# Shaping an antibody interface on MbtK

The target is the lysine N-acyltransferase MbtK from Kitasatospora. The site combines a helical stretch, the loop leading into it and a second loop near the C-terminus.

Target sequence: MLRTGWVYERAVDGFGTVRLRPVDPVADVDLIHAWVTEPRASFWGMGELSRSQVLGIYRHLDALPTHRAHLAYRDDTPVALFHTYEPADDRISACYPVEPGDVGIHLLLGPTPGAAETGFTSVLFPELLRHALTGHSRIVGEPDARNAKVLARLERTGFSLHHEILLPATTDPEFTQAEKLARLVFFTPDKLPASS

Starting antibody Fv: VH: QVQLVESGGGSVQPGRSLRLSCEASGFKFNYYQMHWVRQPPGKGLEWVSSIDVEGEDKAYADSVKGRFTISRDNARNSLYLQMNSLRLEDTAFYYCAKAFIDFNSPFSGMAYWGQGTLVTVSS VL: QSVLTQPPSASGTPGQRVTISCSGSSSDFGRSDIYWYQQLPGTAPKLLIYRNTNRPSGVPDRFSGSRSGTSASLAISGLRSEDEADYYCAAADRGNRGGVVFGTGTKVTVL

Co-folded model of the target and the binder:
């Protein structure tokens, strides 16, 4: 089923309209492949994959009822790849006591067109978190424990940084991931900036 | 459950052709890279060919390049190996194998194997 | 052509530890992850170890993989009669994109 239309849309004064739509694996694979294979995306873990391997991954994710992949837009420009998932159905459930209302996230920013824009992520990220919290009460994150820049950004955004966890390698016959040493982080709605 | 069933093996003379088929079930076939692997009786495993999820990128062992063609029909959940100009050394069990989807590596392993079909090339 | 070399045989008595080596002949070997396959007599191969050291669900922890430089090893501790099989390492062929190289194979005998 092709996914069209926005699942999130909010005008942000001084920034533009933030929109999210579901990834369409076939239509979006060239964009996603270009983003995930750039050196700046090294912690995303797909840097050596071919276009068709990325297609297989996003087709698999699209088939899961417990995962959602979205492209985030600023106005009409794609700017980020944003995943949400149910922690109870993910390998992270072996690593912390999952609570009802938990939602997991992953974020990959797209490349900066032209000159860097001060505060871009400081505006975009809270909008994505607001979307993820729709119908949920707490965000859980699992950034790579070695990714100091992302950990610092999460803390500045209002995440609570907890202990390290070891995400086990998976051997699901349909999907496999390498073991990952991660930092357990949480975000709650009271940390969102006020609307407007 | 994952099932891979090879067919089309048989006895042929050198220079002739055979077409092997692998029928897949129990998984979403078009999501996975597929392989052919062969094993001469009493000998070791030899990789033969692979094909990507869209059927666009194909790879072959040097020993079969120009003679064998891998293909897939995602609507029928079928993998094929067209074997032309067969030689005595092509005698082997031929296995169909399903790769993992590997989130982290382009060099995924083979998770499930069929039972194999025997190809015998003899005069 | 890339070649992964294994000893042709290895043996032990029940309870012993058996180690099978896998050595590459190419400088690219060190960048490719190693997979191990078990082939019981009369059956198709099955995955035993992926990405050098990881066991798939259902593989006993007495099987372990390790990696050092251009060499990899499979260890079977607490050897049992059901471990009598052929064992193959495998790696991507970095000189032939999409290609795979299998090791020469090791027959493990339980005495």
């Amino acid at each position: 089923m092709l996914r069209t239309g926005w699942v999130y849309e909010r005008a942000v004064d001084g920034f533009g309209t933030v929109r999210l739509r579901p990834v369409d694996p076939v239509a979006d694979v060239d964009l996603i492949h270009a983003w995930v294979t750039e050196p700046r995306a090294s912690f995303w873990g797909m840097g050596e994959l071919s276009r068709s391997q990325v297609l297989g991954i996003y087709r698999h994710l699209d088939a899961l009822p417990t995962h959602r992949a979205h492209l985030a837009y600023r106005d009409d420009t794609p700017v980020a790849l944003f995943h949400t998932y149910e922690p109870a159905d993910d390998r992270i459930s072996a690593c912390y006591p999952v609570e009802p209302g938990d939602v997991g996230i992953h974020l990959l920013l797209g490349p900066t067109p032209g000159a860097a824009e001060t505060g871009f992520t400081s505006v975009l990220f809270p909008e994505l978190l607001r979307h993820a919290l729709t119908g949920h009460s707490r965000i859980v994150g699992e950034p790579d424990a070695r990714n100091a820049k992302v950990l610092a950004r999460l803390e500045r955004t209002g995440f609570s940084l907890h202990h390290e966890i070891l995400l086990p390698a998976t051997t699901d016959p349909e999907f496999t991931q390498a073991e990952k040493l991660a930092r357990l982080v949480f975000f709650t709605p009271d940390k969102l900036p006020a609307s407007s | 459950q994952v099932q891979l069933v090879e067919s089309g093996g048989g006895s042929v003379q050198p220079g002739r052709s055979l077409r092997l088929s692998c029928e897949a079930s129990g998984f979403k076939f078009n999501y996975y890279q597929m392989h052919w692997v062969r094993q001469p009786p009493g000998k070791g495993l030899e990789w033969v060919s692979s094909i990507d999820v869209e059927g666009e990128d194909k790879a072959y062992a040097d020993s079969v390049k120009g003679r064998f063609t891998i293909s897939r029909d995602n609507a029928r959940n079928s993998l094929y190996l067209q074997m032309n100009s067969l030689r005595l050394e092509d005698t082997a069990f031929y296995y169909c194998a399903k790769a993992f989807i590997d989130f982290n590596s382009p060099f995924s392993g083979m998770a499930y194997w069929g039972q194999g079909t025997l190809v015998t090339v003899s005069s | 052509q890339s070649v992964l070399t294994q000893p042709p045989s290895a043996s032990g008595t029940p309870g012993q530890r058996v180690t099978i080596s896998c050595s590459g002949s190419s400088s690219d070997f060190g960048r490719s992850d190693i997979y191990w396959y078990q082939q019981l007599p009369g059956t198709a191969p099955k995955l035993l170890i992926y990405r050098n050291t990881n066991r798939p669900s259902g593989v006993p922890d007495r099987f372990s993989g390790s990696r050092s430089g251009t060499s990899a090893s499979l260890a079977i501790s607490g050897l049992r009669s059901e471990d009598e099989a052929d064992y193959y390492c495998a790696a991507a062929d970095r000189g032939n994109r999409g290609g795979v190289v299998f090791g020469t194979g090791t027959k493990v005998t339980v005495l």

All structures and outcomes here come from computational prediction, not measurement. Antibody residues carry H: or L: for the heavy or light chain, target residues have no prefix, and numbering runs sequentially along each chain. The starting design is our first lead.

## 1. H:I101F/H:F103H

The predicted call on H:I101F/H:F103H: far worse. In CDR-H3, H:Ile101 lies against Gly56, Ile57, His60 and Phe175, and H:Phe103 against Met46, Ile57, Phe175 and Gln177. The mutant has no reliable placement; this largely hydrophobic patch may resent the added bulk, the polarity or both.

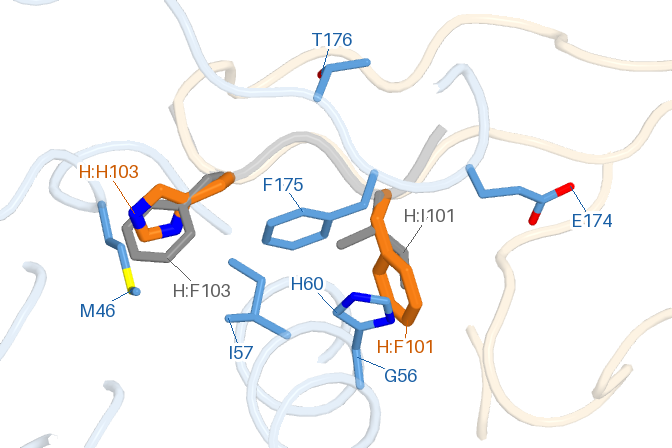
H:I101F/H:F103H near Met46, Ile57, His60 and Phe175, with old side chains gray, new ones orange and target residues blue. The close-ups each come from a single predicted structure, whose polar contacts are dashed; some don't hold up in repeat predictions, and the text doesn't count them.

## 2. H:P106G/L:P56E

In terms of predicted binding, H:P106G/L:P56E is a large step backward. H:Pro106 rests on Glu48 and Leu49, while L:Pro56 grazes Thr171. Removing two prolines could loosen both loops, but without a dependable model neither substitution can be singled out.

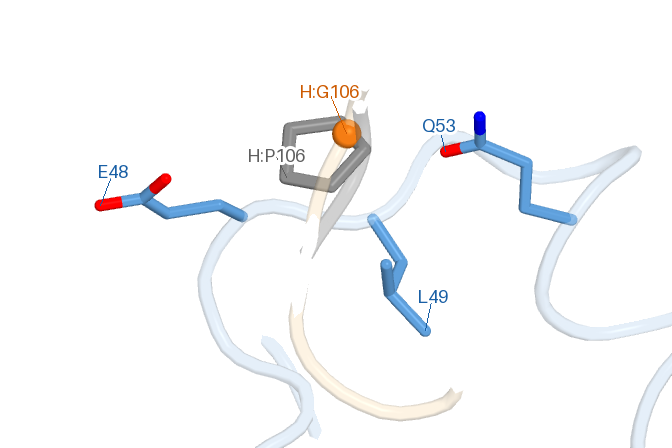
H:P106G beside Glu48, Leu49 and Gln53.

## 3. H:Y31W/H:P106L

Think of H:Y31W/H:P106L as a severe downgrade to predicted binding. H:Tyr31 in CDR-H1 leans on Arg59 and His60. Both replacements are larger, so crowding is possible, though the mutant's position is too uncertain to show it.

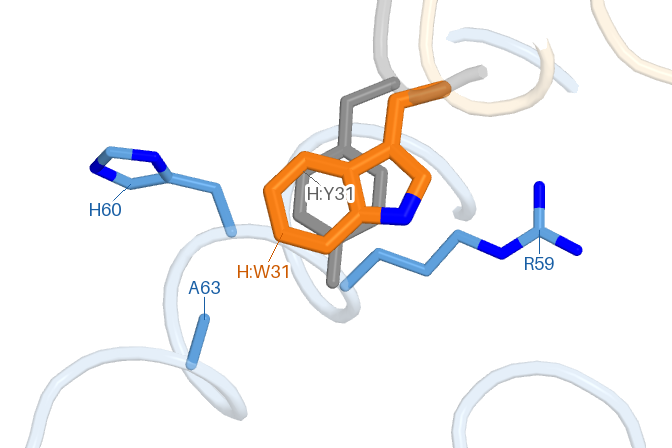
H:Y31W beside Arg59, His60 and Ala63.

## 4. H:E54H/H:S105K

For H:E54H/H:S105K, the prediction is far worse, with no convincing complex. H:Glu54 in CDR-H2 forms a salt bridge with Arg51 that histidine cannot replace. That is a plausible cost, although lysine at H:105, where serine only brushes Leu49, may contribute.

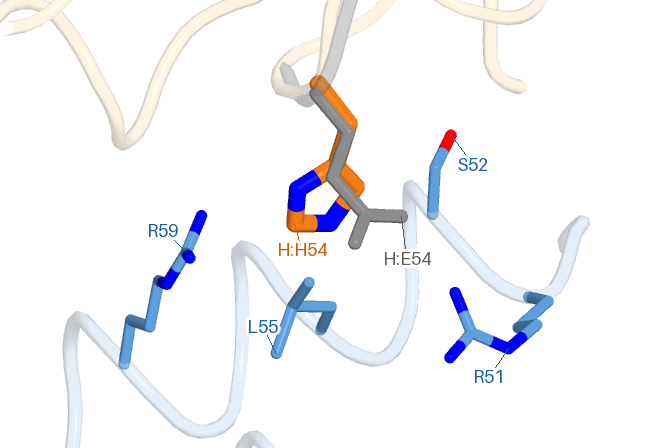
H:E54H, overlaid on the earlier pose, near Arg51 and Leu55.

## 5. H:Y31F/H:Q33E

H:Y31F/H:Q33E improves on the current lead in predicted binding. H:Phe31 keeps Arg59 and His60 and adds Ala63, a suitable neighbor for a ring without a hydroxyl. H:Gln33 hardly reached Gln53, whereas glutamate sits against its amide and hydrogen-bonds to it. Either could explain the gain, and both carry forward.

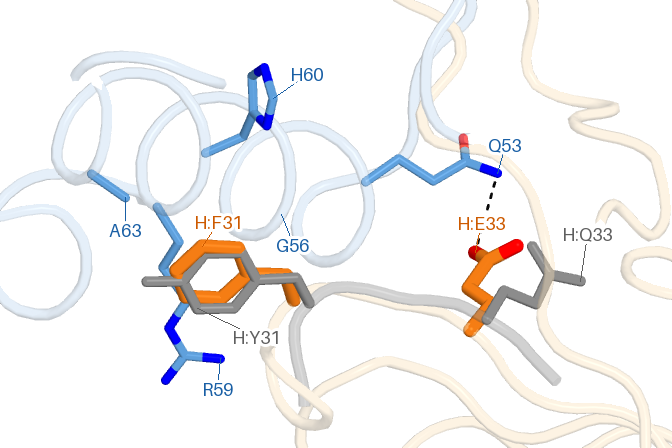
H:Y31F/H:Q33E near Gln53, Arg59, His60 and Ala63.

## 6. H:P106G/H:Y112R

Count H:P106G/H:Y112R as a predicted upgrade, and the new lead. Glycine gives up Glu48 and Leu49 but retains the backbone hydrogen bond to Gln53. At H:112, arginine adds a salt bridge to tyrosine's contact with Glu174, which may drive the gain. Since glycine is tolerated here, mutant 2 may have suffered from L:P56E, though the background differs.

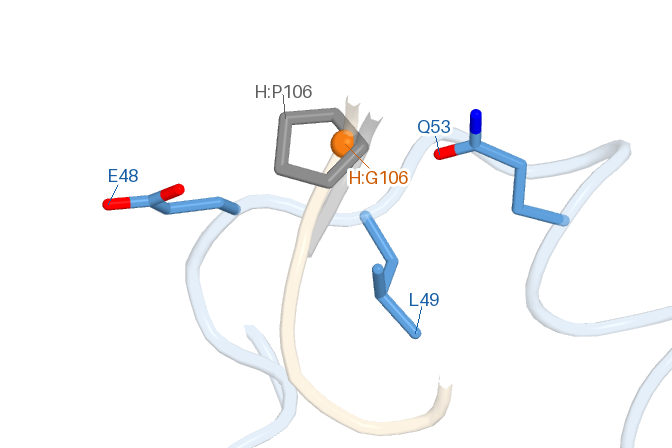
H:P106G next to Glu48, Leu49 and Gln53.

## 7. H:V53L/L:R97K

The computed verdict on H:V53L/L:R97K: worse. Leucine retains valine's contacts with Ser52 and Leu55, while L:Lys97 loses arginine's faint touch on Ser50. Elsewhere, H:Glu33 loses a hydrogen bond to Ser52 and H:Phe100 leaves Thr176. These small shifts offer no clear cause.

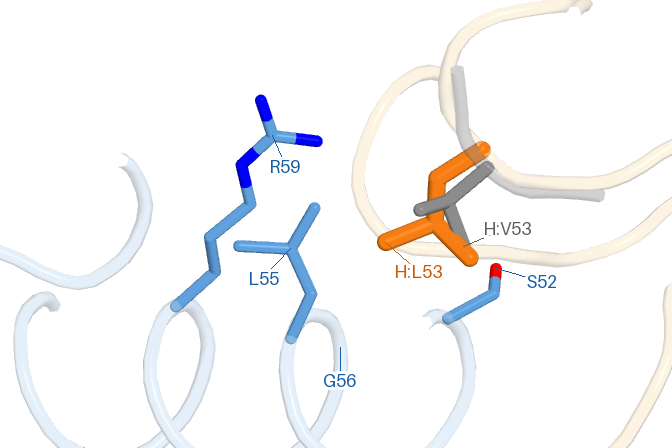
H:V53L beside Ser52 and Leu55.

## 8. H:F103P/L:Y50H

In predicted binding, H:F103P/L:Y50H is a step back from the current lead. Proline still meets Met46 and Ile57 but, lacking an amide hydrogen, loses the backbone pairing with Thr176. L:His50 trades tyrosine's hydrogen bond to the Thr170 backbone for one to Thr176. Both changes plausibly weaken the hold on this loop.

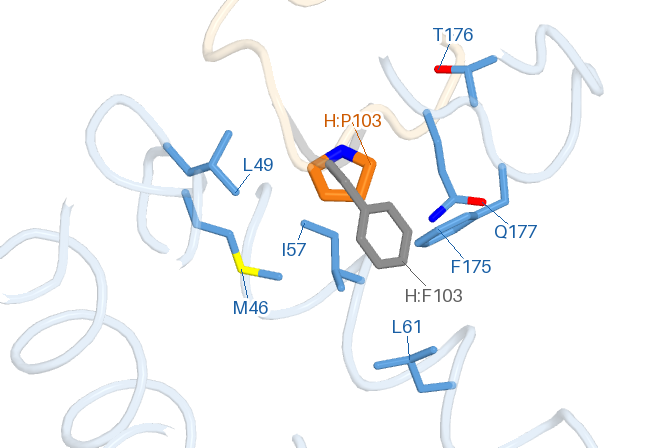
H:F103P among Met46, Ile57, Phe175 and Thr176.

## 9. H:F100Q/H:I101L

Think of H:F100Q/H:I101L as an upgrade to predicted binding; it becomes the lead. Glutamine only skims Pro173 and Thr176, where phenylalanine rested. Leucine keeps Ile57, His60, Phe175 and the Thr176 backbone pairing, losing a backbone bond to Glu174 but reaching Gly56. Its branching may fit the helix better, though its effect is not isolated.

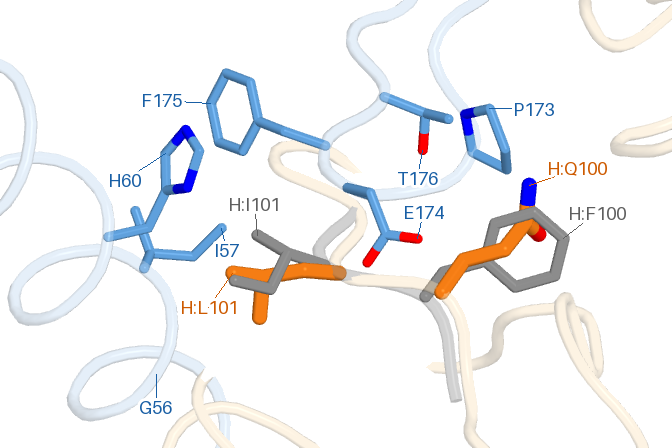
H:F100Q/H:I101L near Gly56, Ile57, Pro173, Phe175 and Thr176.

## 10. H:L101N/H:S105R

The predicted call on H:L101N/H:S105R: far worse, with no trustworthy placement. Asparagine puts a polar amide where leucine meets Ile57 and Phe175, probably a poor exchange. Arginine also replaces a small serine at the edge of Glu48, Leu49 and Gln53, so the blame may be shared.

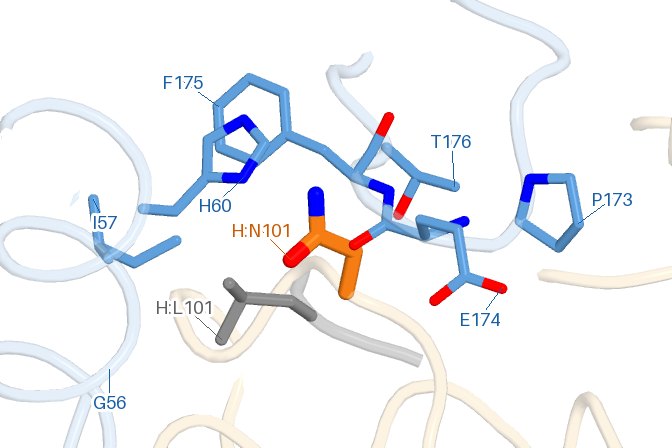
H:L101N, overlaid on the earlier pose, near Ile57, His60 and Phe175.

## 11. H:F31L/H:N104W

For predicted binding, H:F31L/H:N104W falls far behind the current lead. H:Asn104 hydrogen-bonds to the backbones of Gly45 and Ala178, linking both target loops; bulky tryptophan is unlikely to do that. Leucine also removes the ring beside Arg59 and His60. No reliable complex emerges to separate these explanations.

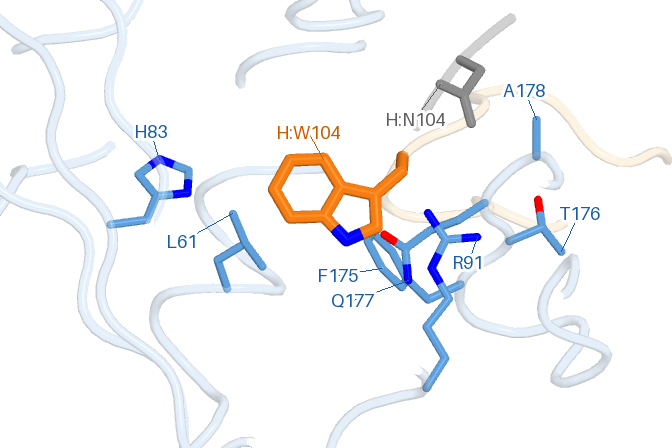
H:N104W, overlaid on the earlier pose, near Thr176, Gln177 and Ala178.

## 12. H:Y32R/H:V53H

Consider H:Y32R/H:V53H a major predicted downgrade. H:Tyr32 hydrogen-bonds to the Glu174 backbone, and H:Val53 nestles against Ser52 and Leu55. Arginine changes the donor's geometry and histidine brings a polar ring to a compact contact, but the uncertain placement leaves both explanations tentative.

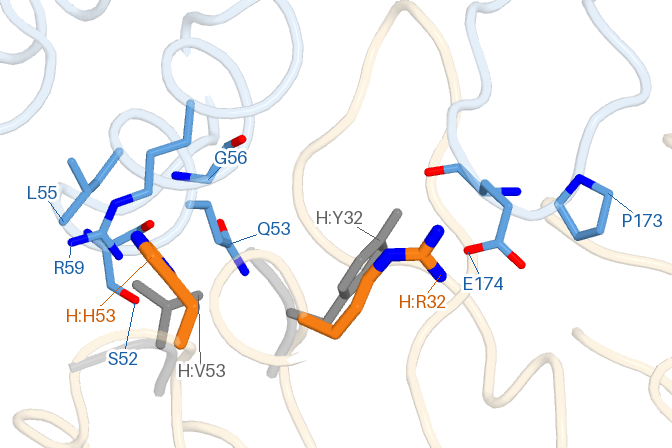
H:Y32R/H:V53H, overlaid on the earlier pose, near Ser52, Leu55 and Glu174.

## 13. H:Q100N/H:G109A

The computed verdict on H:Q100N/H:G109A: about the same, so the lead stands. Where glutamine made only light contact, asparagine hydrogen-bonds to Thr176 and the Pro173 backbone and touches Glu174. H:109 makes no lasting contact either way. The new bonds may merely replace those to water.

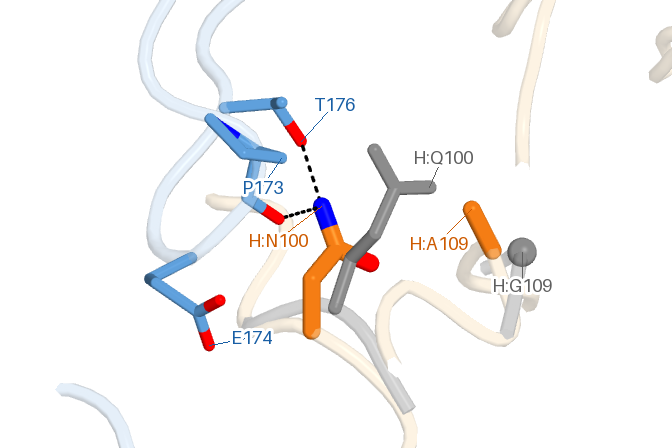
H:Q100N/H:G109A with Pro173, Glu174 and Thr176.

## 14. H:F31W/L:S57D

H:F31W/L:S57D is a step backward in predicted binding. Tryptophan reaches the same Arg59, His60 and Ala63 as phenylalanine. Aspartate stays bonded to Thr171 but loses serine's side-chain bond to its backbone, as expected without a hydroxyl donor. That may matter, as may H:Val53 slipping off Leu55.

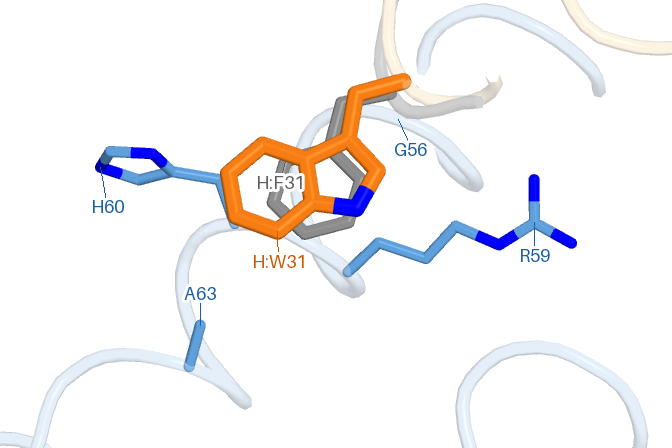
H:F31W beside Arg59, His60 and Ala63.

## 15. H:F31Y/H:L101K

Think of H:F31Y/H:L101K as a steep predicted downgrade, leaving no credible complex. Tyrosine at H:31 was accommodated in the starting design. Suspicion therefore falls mainly on lysine, which would bring a charge against Ile57 and Phe175.

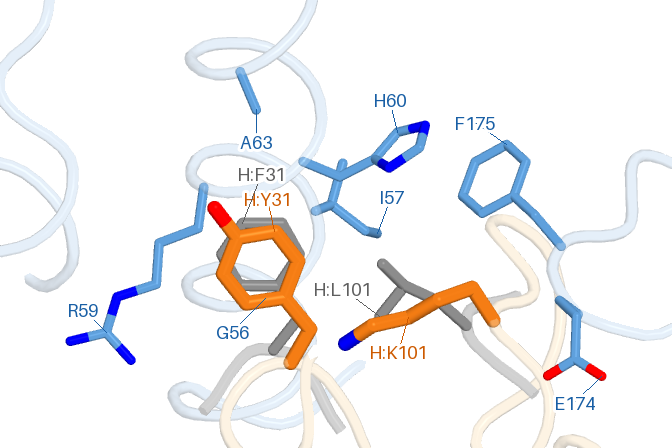
H:F31Y/H:L101K near Ile57, Arg59, His60 and Phe175.

## 16. H:L101I/H:N104T

The predicted call on H:L101I/H:N104T: far worse. Isoleucine keeps Ile57 and Phe175 but loses Gly56 and His60. The shorter threonine loses asparagine's bonds to Gly45 and Ala178. Since earlier leads carried isoleucine, the lost asparagine is the likelier main cost.

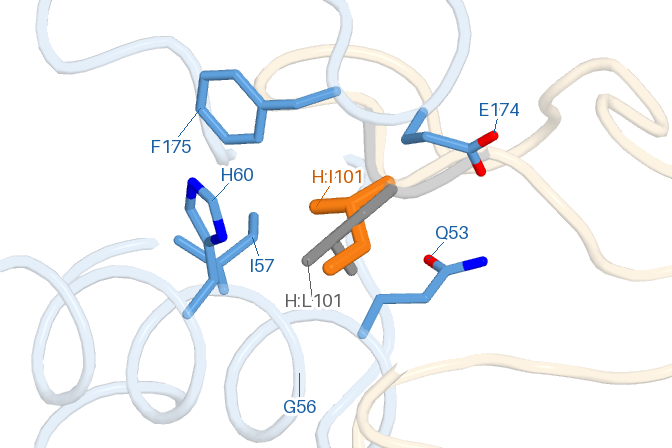
H:L101I near Gly56, Ile57, His60 and Phe175.

## What this target wants

The best design is mutant 9, carrying H:Y31F/H:Q33E/H:F100Q/H:I101L/H:P106G/H:Y112R. It is predicted to bind far better than the start, with a confidently modelled interface.

Final sequence: VH: QVQLVESGGGSVQPGRSLRLSCEASGFKFNFYEMHWVRQPPGKGLEWVSSIDVEGEDKAYADSVKGRFTISRDNARNSLYLQMNSLRLEDTAFYYCAKAQLDFNSGFSGMARWGQGTLVTVSS VL: QSVLTQPPSASGTPGQRVTISCSGSSSDFGRSDIYWYQQLPGTAPKLLIYRNTNRPSGVPDRFSGSRSGTSASLAISGLRSEDEADYYCAAADRGNRGGVVFGTGTKVTVL

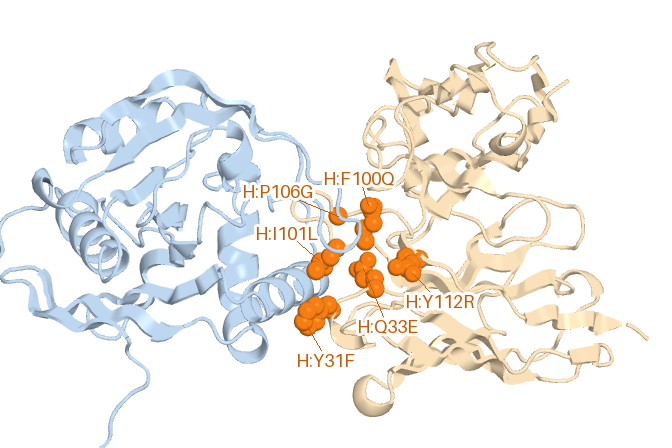
The final complex, with the target pale blue, the antibody pale orange and side chains that differ from the start as orange spheres.

The predictions favor a hydrophobic CDR-H3 center: leucine at H:101 and phenylalanine at H:103, covering Ile57 and Phe175 while their backbones pair with Thr176. Next door, they favor asparagine at H:104, bridging Gly45 and Ala178.

Along the helix, the favored set is H:Phe31 against Arg59, His60 and Ala63, H:Glu33 at Gln53, compact H:Val53 by Leu55, and H:Glu54 opposite Arg51. The C-terminal loop is held by hydrogen bonds from H:Tyr32, L:Tyr50 and L:Ser57. Glu174 appears to suit a positive partner, although in the final model its salt bridge is to H:Lys98 rather than H:Arg112. H:100 accepts either amide, and H:106 tolerates glycine.

The models argue against polar or charged groups at H:101, proline or histidine at H:103, replacing H:Asn104, and long basic side chains at H:105. Because every mutant paired two substitutions, each of these preferences remains an inference.